The target was Invasion protein B, or possibly one domain of it, with this sequence: MSRAKVALLCSSIAFGLAPAAVAQSALPNGATTLQETYQDWRVACGQRNKAPACALSQDQTQQNGQRLLAVEMQMRPDGSAVATLLLPFGIVLDSGVTPNVDDQPPLKPVRFRTCLPTGCIALLPIDAATVTKLRTGSRLNLKVIADADKPLSFPVSLQGFSAALDRVAALSPR

Its binding site was a surface of β-strands and adjoining loops. The starting design was a 71-residue minibinder with an acidic leading loop and two helices: NDDDDDDDDDISDEEIFEIIMLIIFLVMAREYEQARERGEGEREAAARFLRTFAREASIFFNQFQRARAAQ

On the target, V82, L86, L116, P117, I121 and L123 offered nonpolar surface, while R42, R48, D59, R67, E72, R76 and R113 supplied charge. All structures here were computed, and every statement about binding is a prediction from a modeled interface, not a measurement. Each mutant was made from the best design so far, called the template, and compared with it.

## Mutant 1

I20->Q + R30->Q gave a predicted loss. In the template, binder I20 lay against target R113 and I121, and binder R30 touched target D59 near the like-charged R42. The mutant could not be placed reliably. A polar amide may suit the surface at I121 poorly, but neither replacement was tested alone.

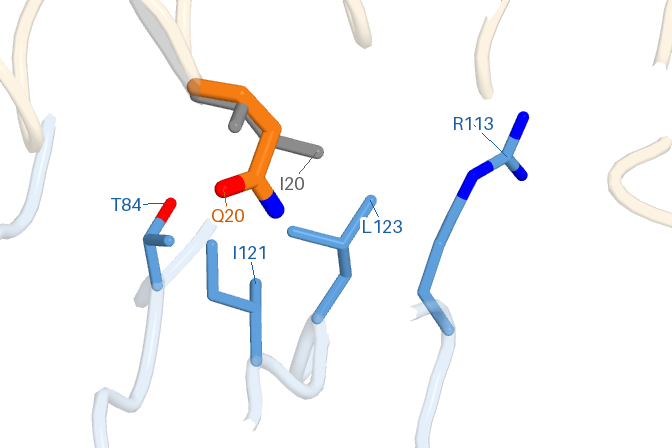
I20->Q overlaid on the template's pose near target T84, R113, I121 and L123, with the old side chain gray, the new one orange and target residues blue. In every panel, a dashed line is a polar contact in that particular model; only those that persist from model to model count as bonds in the text.

## Mutant 2

D5->E + E15->Q was expected to reduce affinity. Binder D5 had no steady partner, whereas E15 formed a salt bridge with target R76. No dependable binding arrangement emerged. Neutral glutamine cannot sustain a charge pair, which makes it the likelier cause.

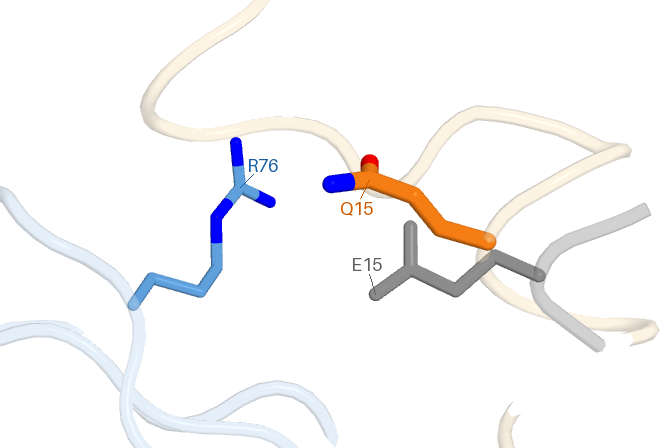
E15->Q beside target R76.

## Mutant 3

I16->W + R30->Y + F64->D was predicted to destabilize the complex. Binder I16 had rested on target R113 and L123, and binder R30 on target D59, while binder F64 only grazed target R113. The new aromatic rings may have been hard to accommodate, though the mutant's placement was too uncertain to tell.

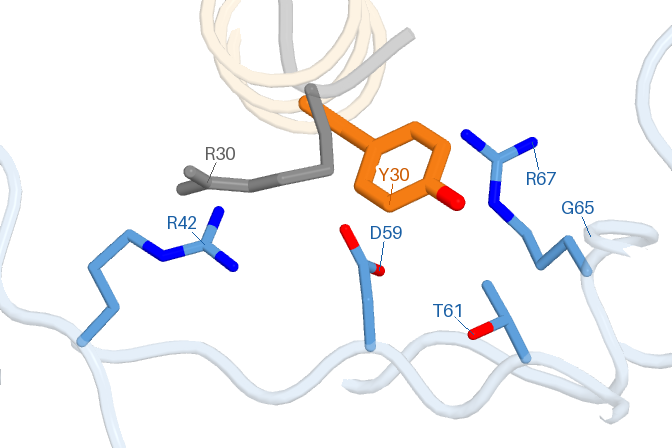
R30->Y near target R42, D59, T61 and R67.

## Mutant 4

E56->K brought a predicted loss. On the binder's second helix, E56 had lain against target P117 and T118 and hydrogen-bonded to the T118 backbone. Lysine yielded no trustworthy pose. Its side chain is longer, reverses the charge and cannot accept a hydrogen bond, any of which could matter at this loop.

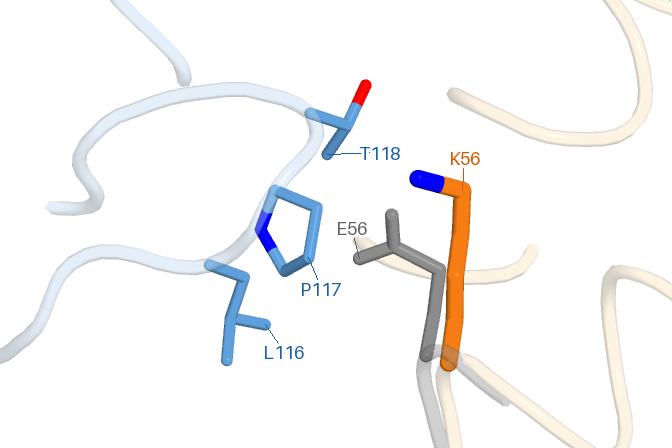
E56->K overlaid on the template's pose beside target L116, P117 and T118.

## Mutant 5

I20->Y + F25->I + E42->I was expected to reduce affinity. Binder F25 had only brushed target A7, and binder E42 had no lasting contact. The model could not settle the mutant's position. Suspicion falls on binder position 20, where tyrosine may be too bulky for the space beside target I121.

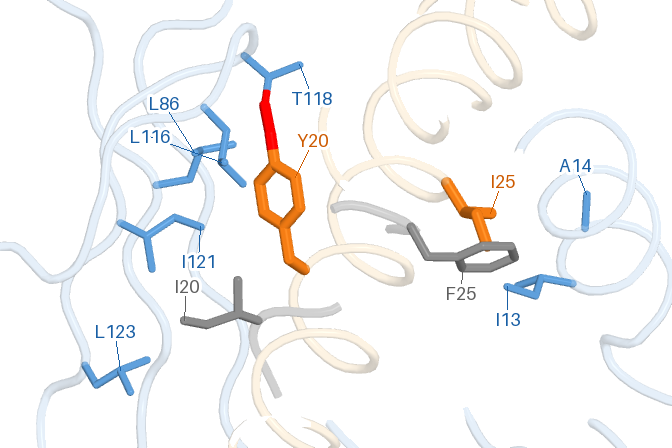
I20->Y + F25->I with target I13, A14, L86, L116, T118, I121 and L123.

## Mutant 6

D10->G left predicted affinity about the same, and the template was kept. The backbone hydrogen bond from binder position 10 to target R76 faded to a light touch, and binder I20 left target R113. Meanwhile, binder V27 gained a backbone hydrogen bond to target R67, which may have compensated.

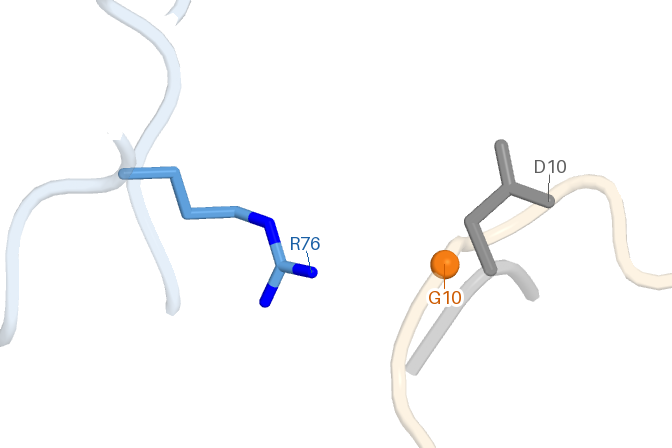
D10->G beside target R76.

## Mutant 7

A predicted loss followed E15->M + Y32->W + E33->M. Binder E15 and E33 had formed salt bridges with target R76 and R42, respectively, while binder Y32 had no steady partner. No reliable complex was modeled, but leaving those arginines without their counter-charges is a plausible explanation.

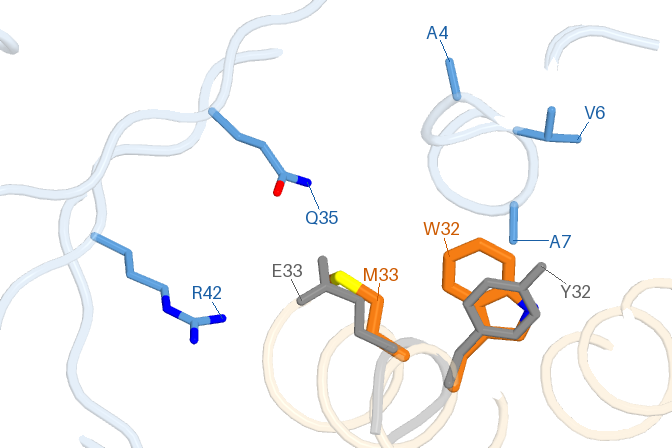
Y32->W + E33->M overlaid on the template's pose near target A4, V6, A7, Q35 and R42.

## Mutant 8

E56->N produced a large predicted gain and became the template. Like glutamate, asparagine sat against target P117 and T118 and hydrogen-bonded to the T118 backbone. Elsewhere, binder Q34 gained a hydrogen bond to target T61, while binder I20 and F60 lost packing against target R113 and T114, respectively.

These contacts hardly explain so large an effect. Considered alongside the lysine result, it suggests that this loop prefers a short, neutral hydrogen-bonding group to a longer side chain of either charge.

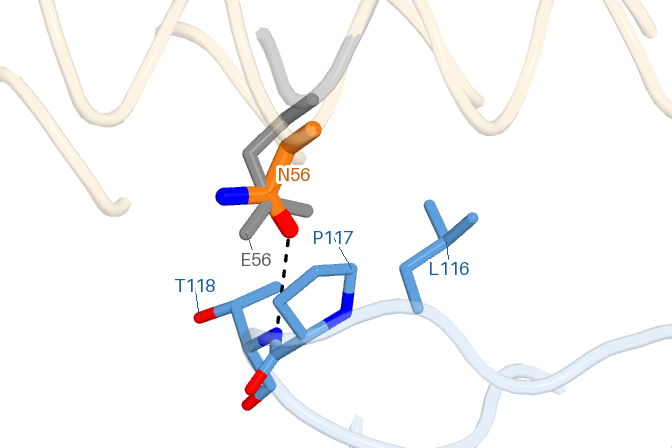
E56->N beside target L116, P117 and T118.

## Mutant 9

I23->L + E31->D was predicted to stabilize the complex, and both replacements were carried forward. Binder position 23 kept target T84 but traded A70 and E72 for I121. Binder D31 preserved the salt bridge that E31 made with target R67, though not its packing. Binder I19 moved from target L123 to T84, and binder I20 picked up L123.

Leucine's different branching may reach the nonpolar surface better, but the two replacements' contributions could not be separated.

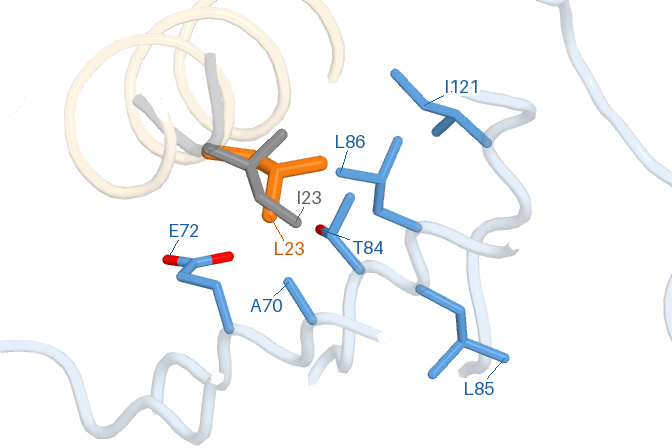
I23->L among target A70, E72, T84, L86 and I121.

## Mutant 10

Q63->E made no appreciable difference to predicted binding and was not adopted. Glutamate kept the hydrogen bond to target T114 but lost the one to the C115 backbone, and binder I20 slipped off target L123. The C115 bond therefore appeared to contribute little.

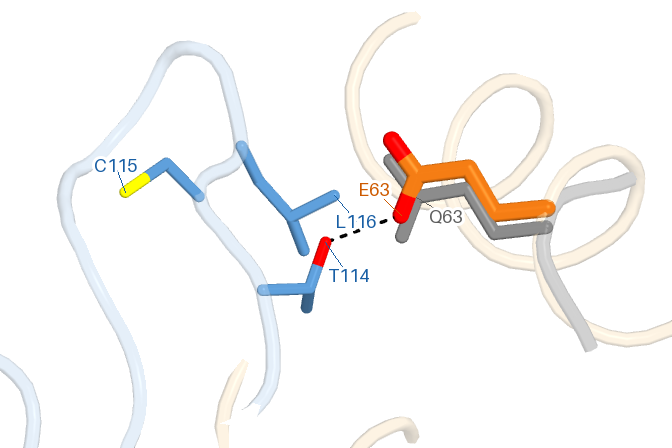
Q63->E beside target T114, C115 and L116.

## Mutant 11

L22->S + N56->I + I59->Y was expected to reduce affinity. Binder S22 exchanged packing on target E72 for a hydrogen bond. Binder I56 touched target L116 and P117 but lost the T118 backbone bond, while binder Y59 kept target L116, left P117 and bonded to T114. The whole binder shifted, and its L23 lost target I121.

New hydrogen bonds thus did not ensure improvement. Removing the amide at position 56 may have been costly, although this mutant did not isolate it.

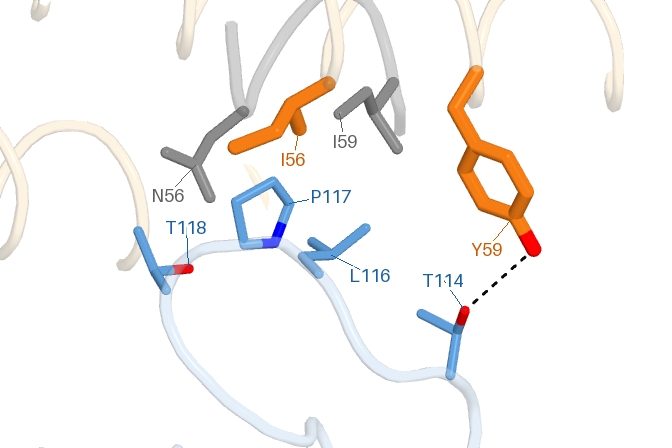
N56->I + I59->Y with target T114, L116, P117 and T118.

## Mutant 12

With D6->E + F60->I came a predicted loss. Binder position 6 had no steady contact in either form. Binder F60 had leaned on target L116, which isoleucine scarcely reached. Among other rearrangements, binder I20 and L23 lost target L123 and I121, respectively. The aromatic ring probably filled space that the smaller side chain could not.

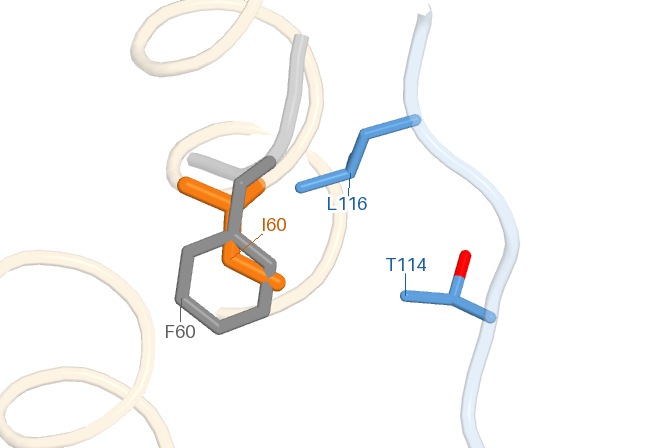
F60->I beside target T114 and L116.

## Mutant 13

Q34->R was expected to enhance affinity and joined the template. Glutamine had touched and hydrogen-bonded to target T61. Arginine gave up that bond but still lay against T61, and it reached target D59 with a salt bridge and a hydrogen bond to its backbone. Pairing a long, positive side chain with this acid apparently outweighed repulsion from nearby target R67.

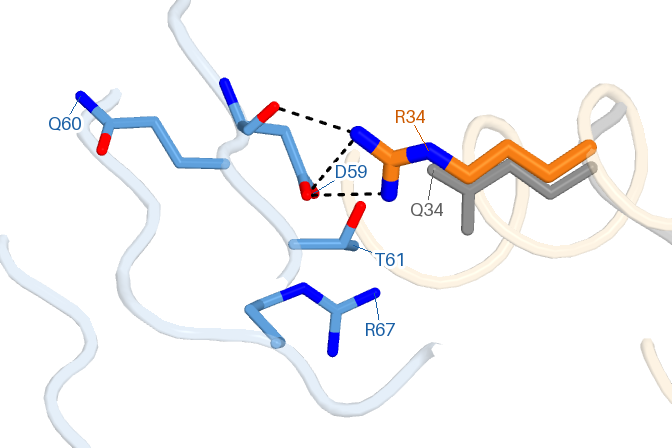
Q34->R with target D59, Q60, T61 and R67.

## Mutant 14

L22->M was predicted to be essentially neutral, so the template stood. Methionine rested on target E72 just as leucine had, suggesting that either similarly sized nonpolar side chain could serve here.

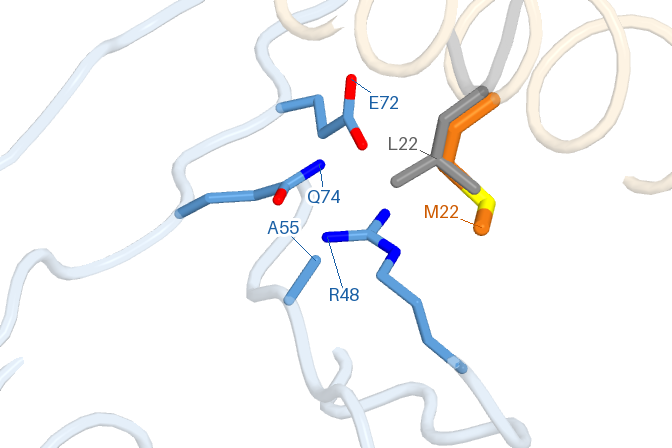
L22->M near target R48, A55, E72 and Q74.

## Mutant 15

I16->H + E33->G + R55->P was predicted to destabilize the complex severely. Binder H16 kept target L123 but lost R113, binder G33 forfeited the salt bridge to target R42, and binder P55 only skimmed target P117, where arginine had packed. The binder moved, also losing contacts with target I121, T61 and C115.

Glycine and proline both tend to weaken helices, so the damage may have extended to the binder's own structure.

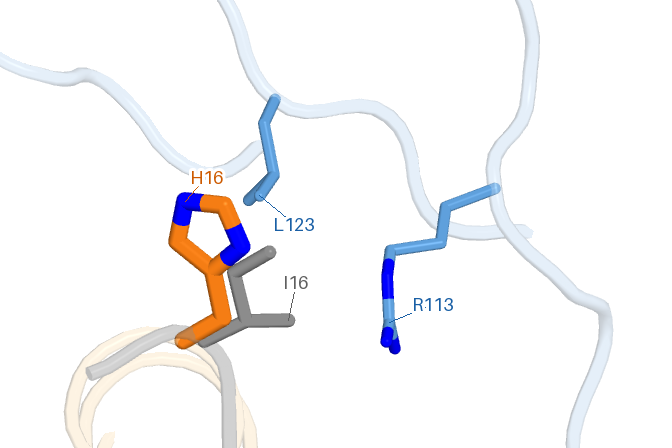
I16->H beside target R113 and L123.

## Mutant 16

D10->G + I19->S + L22->M gave a predicted gain, and all three replacements were kept. Binder D10 had no steady contact in this template, whereas G10 made a backbone hydrogen bond to target R76. Binder S19, like I19, touched the target only lightly, and binder M22 stayed on target E72. Binder I11, E18 and L23 gained packing on target P125, R48 and E72, respectively, while binder I16 lost target L123 and binder Q63 lost its bond to target C115.

D10->G had been neutral on the starting design, as had L22->M on this template. That points to I19->S or to a combined effect, but serine's own contacts offered no explanation.

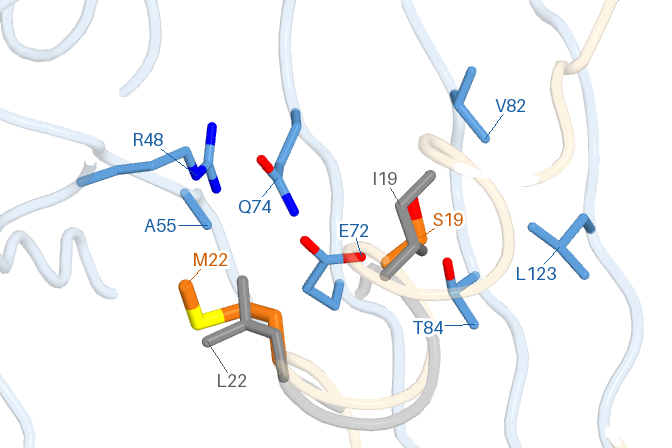
I19->S + L22->M with target R48, A55, E72, Q74, V82, T84 and L123.

## The resulting design

Mutant 16 was the best design overall, with a large predicted gain over the start. It carried D10->G + I19->S + L22->M + I23->L + E31->D + Q34->R + E56->N.

Its sequence was: NDDDDDDDDGISDEEIFESIMMLIFLVMARDYERARERGEGEREAAARFLRTFARNASIFFNQFQRARAAQ

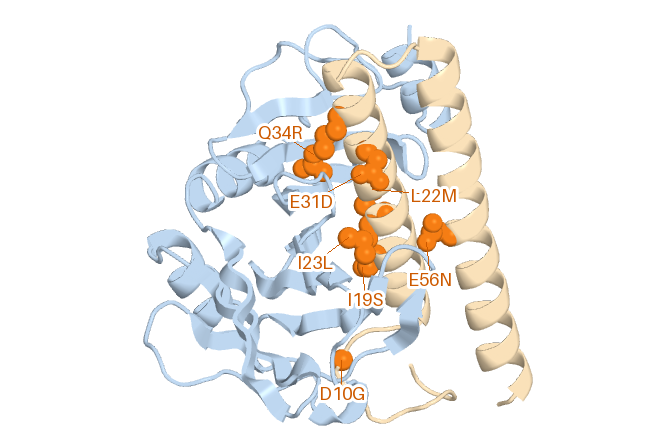
The whole final complex, with the target pale blue, the binder pale orange and side chains that differ from the start as orange spheres.

The predictions favored a nonpolar binder face supported by matched charges. Aliphatic side chains at binder positions 11, 16, 20, 23, 24 and 27 covered the region around target V82, L86, R113, L116, I121 and L123. Binder I59 and aromatic F60 also lay on target L116, and binder position 22 accepted leucine or methionine. Acids at binder positions 15, 18, 31 and 33 paired with target R76, R48, R67 and R42, respectively.

The clearest preferences came from single replacements: a short, neutral amide at binder position 56, facing the target's P117 and T118 loop, and arginine at binder position 34, reaching target D59.

The predictions disfavored lysine at binder position 56. Less certainly, since the evidence came from combined replacements, they argued against polar or bulky aromatic residues at binder positions 16 and 20, removing the acids at 15 and 33, shrinking F60, and putting glycine or proline into the helices.